The target was a thioredoxin family protein from Butyrivibrio sp. Its binding site comprised the C-terminal helix, the neighbouring strands and the loop residues beside them.

Target sequence: MENLSKEESLDALINDSVVMILQFGAVTCAPCKSIKQRIDLWSADHKNVKSRYIDIEEFPMIAEEHGIYSAPAILVFVEGRLTVRKAGYFSLDEVFMQIERYLGMLEE

Starting binder, a 67-residue minibinder: PPLSPEEREREEREILDAALELMAAVNLEDEPAIERFLRRHPPQRERIRAHLERHAPDEPEALAALA

Modelled complex:
Amino acid sequence: MENLSKEESLDALINDSVVMILQFGAVTCAPCKSIKQRIDLWSADHKNVKSRYIDIEEFPMIAEEHGIYSAPAILVFVEGRLTVRKAGYFSLDEVFMQIERYLGMLEE
Amino acid sequence: PPLSPEEREREEREILDAALELMAAVNLEDEPAIERFLRRHPPQRERIRAHLERHAPDEPEALAALA
């Protein structure tokens, strides 16, 4: 899972991807490394899924624009549309299941 | 006159996009967005329902919103 770079346009990444997973994190976020690793492992089996890690302190304006004020948080966009928003305590298995439903709809 | 292949593909894409829009609104628990969707898409409601029943049958909240 790659970190968002200052040279990338987040809006372009979202609109150019079938599925985009954004994970918002921070240095002080204890579970963020584990969540990042789980997303990376799961994404390896799903070639239409892209992901970016966004440090809230490095990109505070992006976090604010999306209403993210703490880590961890997950946003999922399907063909540019926000479809999943999780923050605080949440199940990654539920997030992955929801993405798989959207992918199944797109294939037909 | 019957739809051309391009018109048929466009119509099928519109149904898919509408189904995705409704599922997103339901998953986000965005009741205003659900209500706006229902006001905007009444002519295609049954086709959207059929698409959801085939491809997301275990998402009962989206189906219930169309009821």

On the target, the helix presented Gln98, Arg101, Tyr102, Met105 and Leu106, followed by Glu107 and Glu108 in the tail. Alongside lay Glu79, in a loop, and the strand residues Arg81 to Arg85. The starting binder met this surface mainly with its first helix, helped by its second helix and the loop after it. All structures and binding outcomes described here were computed, not measured. Each round was compared with the reference, meaning the best design up to that point.

## Round 1: L16F

The replacement L16F, in the binder's first helix, was predicted to be harmless. Phenylalanine lay against target Met105 and Leu106 as leucine had, while binder Leu20 lost contact with Met105. The larger hydrophobic group apparently added little, and the reference kept Leu16.

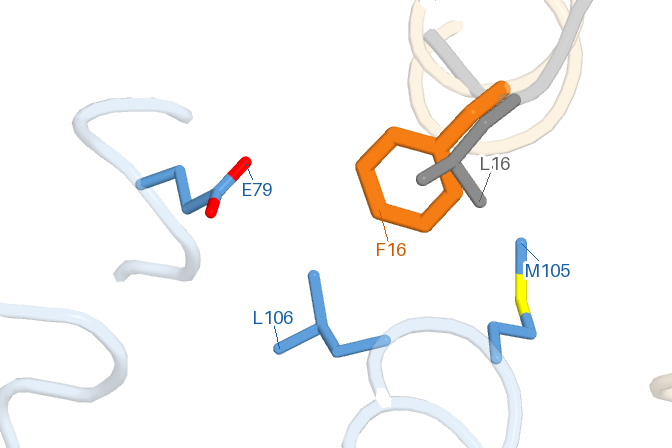
L16F near target Glu79, Met105 and Leu106, with the old side chain gray, the new one orange and target residues blue. The close-ups each come from a single predicted structure, whose polar contacts are dashed; a bond that most other predictions lack is treated as absent in the text.

## Round 2: A19W and M23I

A19W and M23I, both in the first helix, came out behind in the prediction and were dropped. Binder Ala19 had grazed target Met105, and Met23 had rested on Tyr102 and Met105. The variant could not be placed reliably. Either bulky tryptophan or branched isoleucine may have fitted poorly against the target helix.

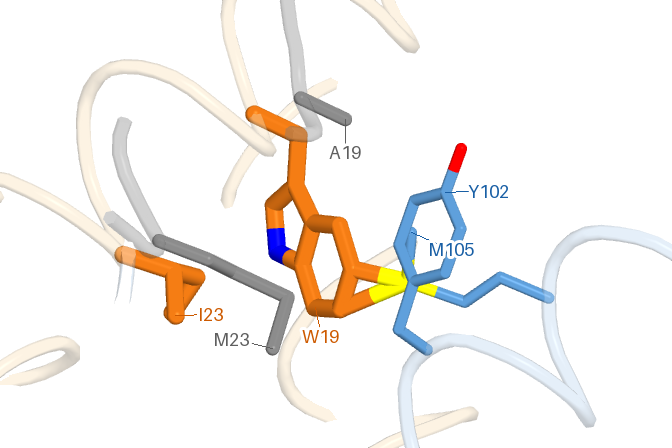
A19W and M23I beside target Tyr102 and Met105.

## Round 3: N27D

With N27D in the first helix, the binder was predicted to bind better and became the reference. Its Asn27 had hydrogen-bonded to target Gln98 and the Thr83 backbone, whereas aspartate bonded to Tyr102. That tyrosine also gained hydrogen bonds to the backbone of binder Met23 and Ala24. Met23 now reached target Arg101, although binder Leu16 lost Leu106. A carboxylate is a good acceptor for a tyrosine hydroxyl, which may have settled the helix around Tyr102.

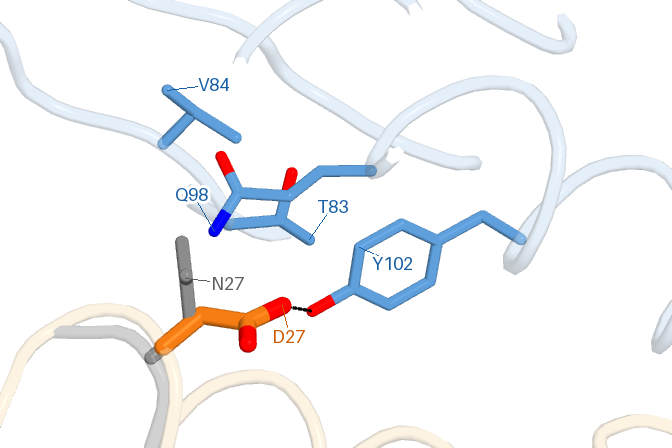
N27D among target Thr83, Val84, Gln98 and Tyr102.

## Round 4: L52F and H55K

The second-helix pair L52F and H55K gave a predicted gain and was carried forward. Binder Phe52 kept leucine's contact with target Met105, while Lys55 traded histidine's contact there for a hydrogen bond to the Glu107 backbone. Target Arg101 gained a salt bridge to binder Asp27 and lost a backbone hydrogen bond from Asp58, and binder Leu28 left target Arg85. An aromatic ring against methionine and lysine's long reach were both plausible contributors.

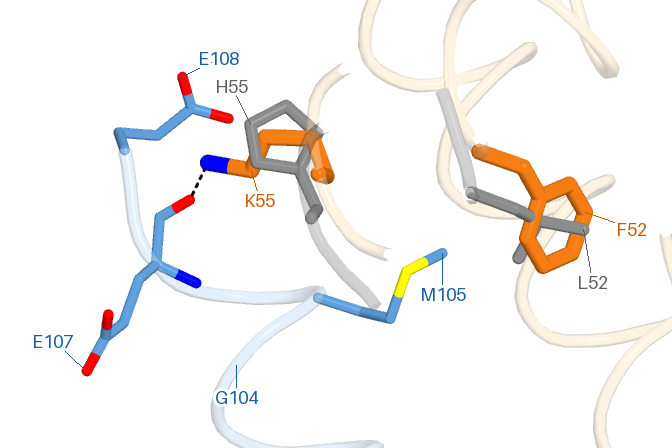
L52F and H55K with target Gly104, Met105, Glu107 and Glu108.

## Round 5: D27N and A56S

D27N, combined with the loop replacement A56S, produced a large predicted loss, and neither was kept. Binder Asp27 had engaged target Arg101 and Tyr102, and Ala56 had touched Met105. No dependable complex emerged. Removing the charge or putting a hydroxyl against methionine could each have cost something.

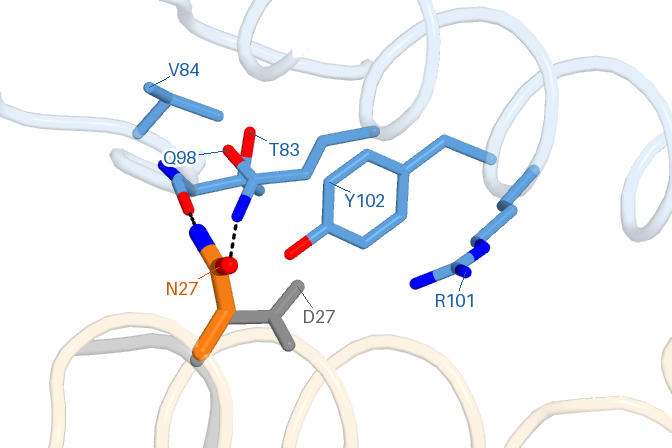
D27N with target Thr83, Val84, Gln98, Arg101 and Tyr102.

## Round 6: H51F and E59A

H51F in the second helix and E59A in the following loop were together predicted to be helpful, and entered the reference. Binder Phe51 settled against target Met105, which histidine had only brushed. Ala59 gave up glutamate's salt bridge to target Arg101, and binder Met23 and Asp27 also lost their contacts with that arginine. Fuller hydrophobic cover of Met105 may have outweighed these losses.

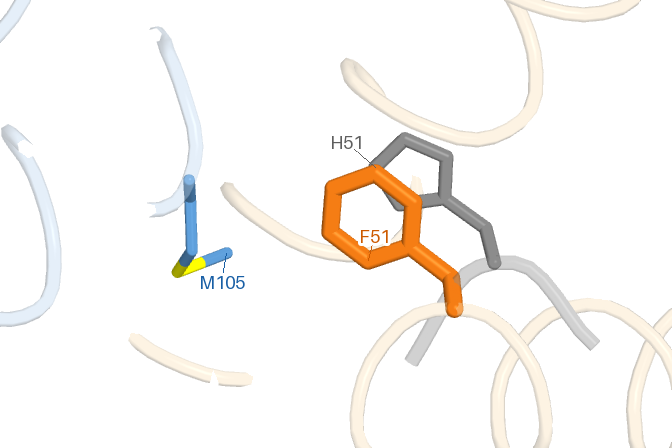
H51F next to target Met105.

## Round 7: L16I and D58I

The variant with L16I and D58I was predicted to bind far worse and was set aside. Binder Leu16 had covered target Met105 and Leu106, while Asp58, in the loop, had scarcely reached Arg101. With no trustworthy placement, the cause stayed open. Isoleucine branches close to the backbone and might have disturbed either the helix packing or the loop.

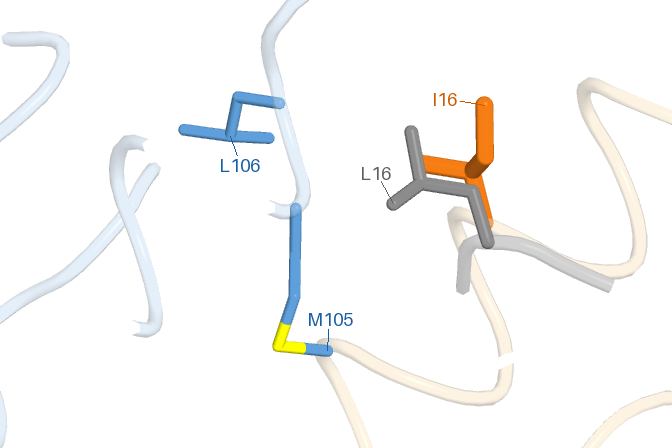
L16I laid onto the reference's pose, with target Met105 and Leu106.

## Round 8: D27T

D27T was expected to hurt, so aspartate stayed. Threonine kept the hydrogen bond to target Tyr102, but lost the one Asp27 by then made to Gln98, along with its packing against both. Binder Leu16 also left target Met105. New contacts from binder Met23, Asp58 and Ala59 to target Arg101 did not compensate, suggesting that a carboxylate able to join two partners suited this spot better than a hydroxyl.

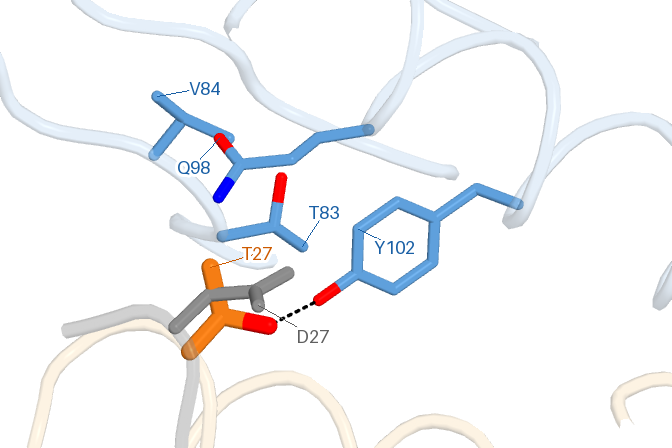
D27T near target Thr83, Val84, Gln98 and Tyr102.

## Round 9: L20I, P42A and A67Q

L20I, P42A and A67Q came out ahead in the prediction, and all three were retained. In the first helix, Ile20 kept leucine's contact with target Tyr102 but not Met105. Binder Lys55 picked up Met105, and target Arg101 gained packing from Met23 and a salt bridge from Asp58. Binder positions 42 and 67 made no lasting target contact before or after. Removing a proline may have steadied the second helix, but no replacement was tested alone.

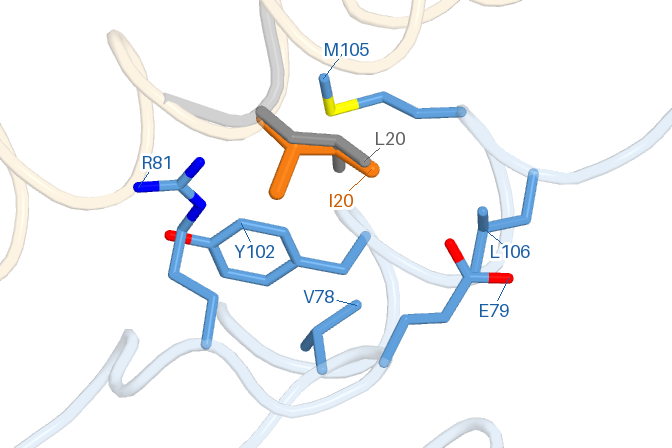
L20I with target Val78, Glu79, Arg81, Tyr102, Met105 and Leu106.

## Round 10: R13K and K55R

R13K and K55R were jointly predicted to be harmful and were not adopted. In the first helix, Lys13 failed to keep arginine's salt bridge to target Glu79. Binder Arg55 preserved lysine's contacts and added a hydrogen bond to the target Met105 backbone. The missing bridge therefore seemed the likelier cause, even though both replacements conserved charge.

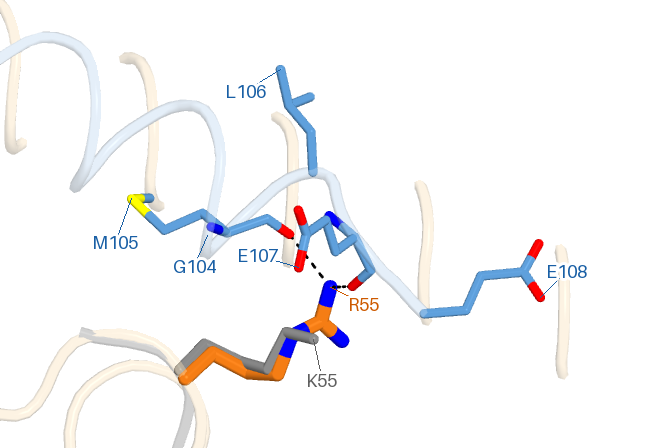
K55R alongside target residues Gly104 to Glu108.

## Round 11: P43D, Q44R and R47K

P43D, Q44R and R47K left the prediction about level, and the reference stood. None of these second-helix positions held a consistent target contact with either residue, which probably explained their tolerance.

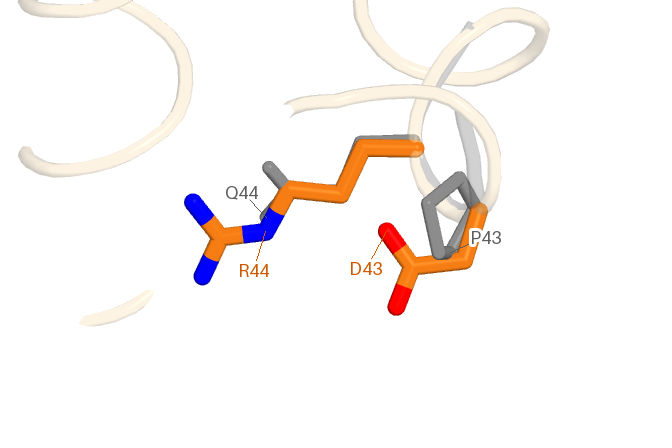
P43D and Q44R, with no target residue near enough to draw.

## Round 12: R13Q, F52Y and D58M

R13Q, F52Y and D58M amounted to a predicted loss and were discarded. Binder Gln13 lost the salt bridge to target Glu79, and Tyr52 only skimmed Met105. Met58 offered target Arg101 a backbone hydrogen bond in place of packing and a salt bridge. Binder Met23 and Ala24 also parted from target Arg101 and Arg81, respectively. Lost charge pairs and looser packing may both have mattered.

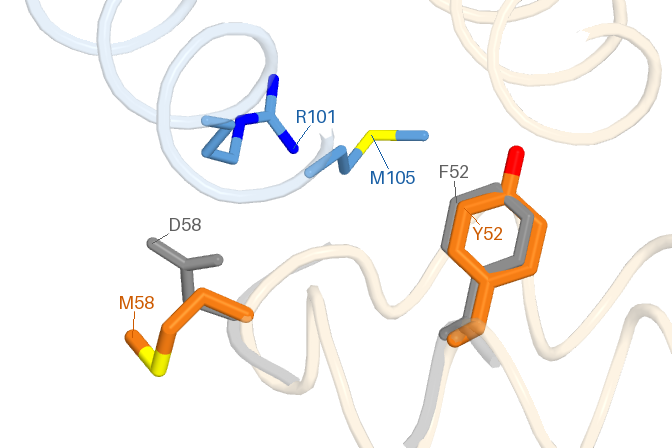
F52Y and D58M beside target Arg101 and Met105.

## Round 13: M23A, L28R and D58E

M23A, L28R and D58E came out far behind in the prediction, leaving the reference unchanged. Binder Ala23 held on to target Tyr102 but no longer reached Arg101 or Met105. Leu28, in the first helix, had spanned target Leu82 to Arg85, whereas arginine engaged only Leu82. Target Arg101 exchanged its bridge to binder position 58 for one to Asp27, and binder Arg13 and Ala24 lost target Glu79 and Arg81, respectively. The shrunken hydrophobic contact was a plausible cause.

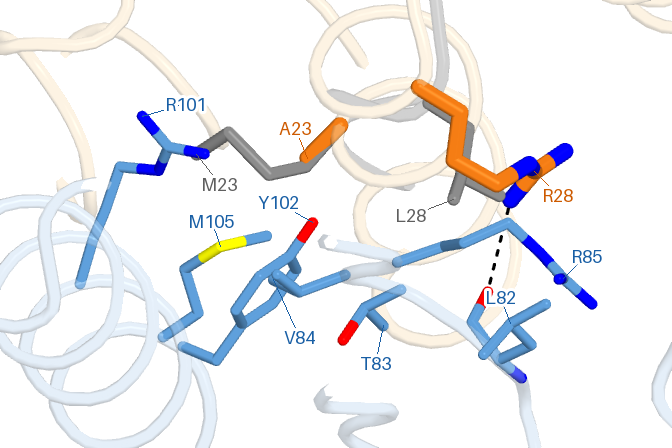
M23A and L28R with target Leu82 to Arg85, Arg101, Tyr102 and Met105.

## Round 14: A19E, E21S and L28E

The first-helix replacements A19E, E21S and L28E were expected to hurt badly and went no further. Binder Ala19 had sat at the edge of target Met105, Glu21 against Arg81, and Leu28 along the strand. The variant's position on the target was uncertain. As in the previous round, putting a charge in place of Leu28 may have spoiled the strand packing.

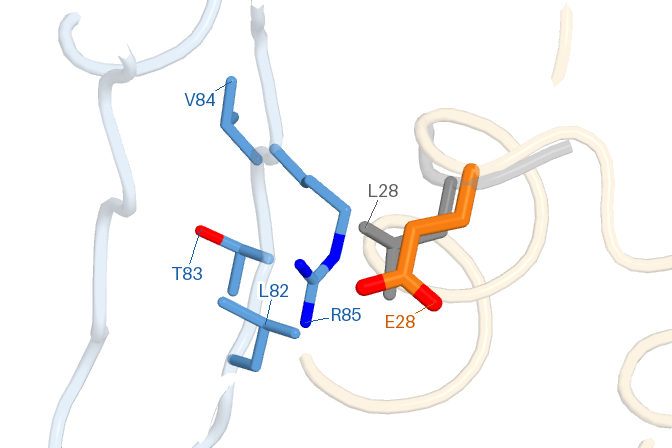
L28E laid onto the reference's pose, with target Leu82, Thr83, Val84 and Arg85.

## Round 15: M23Q and K55Y

M23Q with K55Y was predicted to be harmless, though the pair was not carried forward. Binder Gln23 reproduced methionine's contacts with target Arg101, Tyr102 and Met105, suggesting that length and flexibility counted for more than sulfur. Tyr55 leaned on target Glu108 instead of Met105 and Glu107. Packing gained by binder Ile20 and Ala59 may have offset that lost by Ala24 and Asp58.

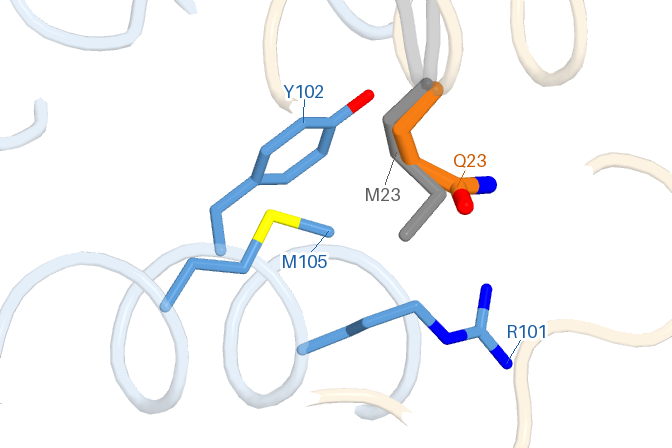
M23Q with target Arg101, Tyr102 and Met105.

## Round 16: A42P and P60E

With A42P and P60E, the binder was predicted to bind far worse, and both were dropped. These positions, in its second and third helices, had made no lasting target contact, and the variant gave no reliable complex. Contacts thus did not explain the result, although an effect on the binder's own fold was possible.

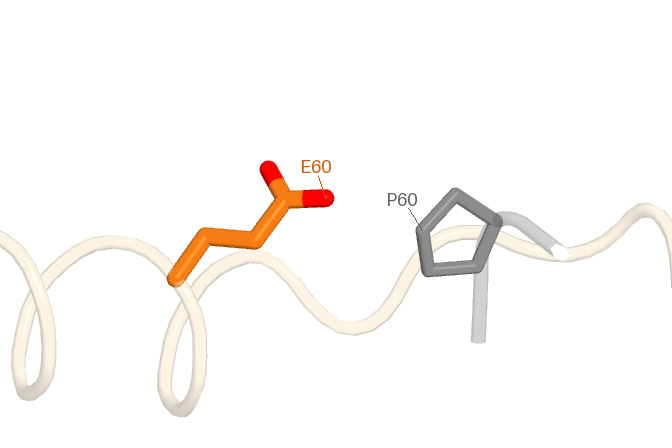
P60E laid onto the reference's pose, with no target residue near enough to draw.

## The final design and its interface

The best design was the reference from round 9, predicted to bind far better than the start and with a confidently modelled interface. It carried L20I, N27D, P42A, H51F, L52F, H55K, E59A and A67Q.

Final sequence: PPLSPEEREREEREILDAAIELMAAVDLEDEPAIERFLRRHAPQRERIRAFFERKAPDAPEALAALQ

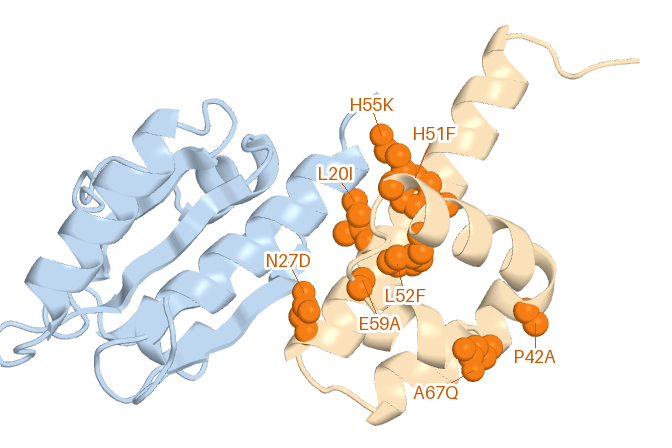
The whole final complex, with the target pale blue, the binder pale orange and side chains that differ from the start as orange spheres.

The predictions favored a largely hydrophobic enclosure for target Met105, formed by binder Leu16, Met23, Phe51, Phe52 and Ala56, with Lys55 also reaching the target Glu107 backbone. Binder Ile20, Met23 and Ala24 met target Tyr102, and Leu28 covered the adjacent strand. At binder position 27, aspartate, bonded to target Gln98 and Tyr102, beat both asparagine and threonine in single replacements. Binder Arg13 and Asp58 supplied salt bridges to target Glu79 and Arg101, respectively.

Phenylalanine at binder position 16 was tolerated, as was glutamine at 23 paired with tyrosine at 55. On evidence from combined replacements only, the predictions favored avoiding a charge at 28, a short or branched side chain at 23, and loss of the Arg13 bridge. They also favored leaving Ala42, Ala56, Asp58 and Pro60 in place, even though Ala42 and Pro60 lay outside the interface.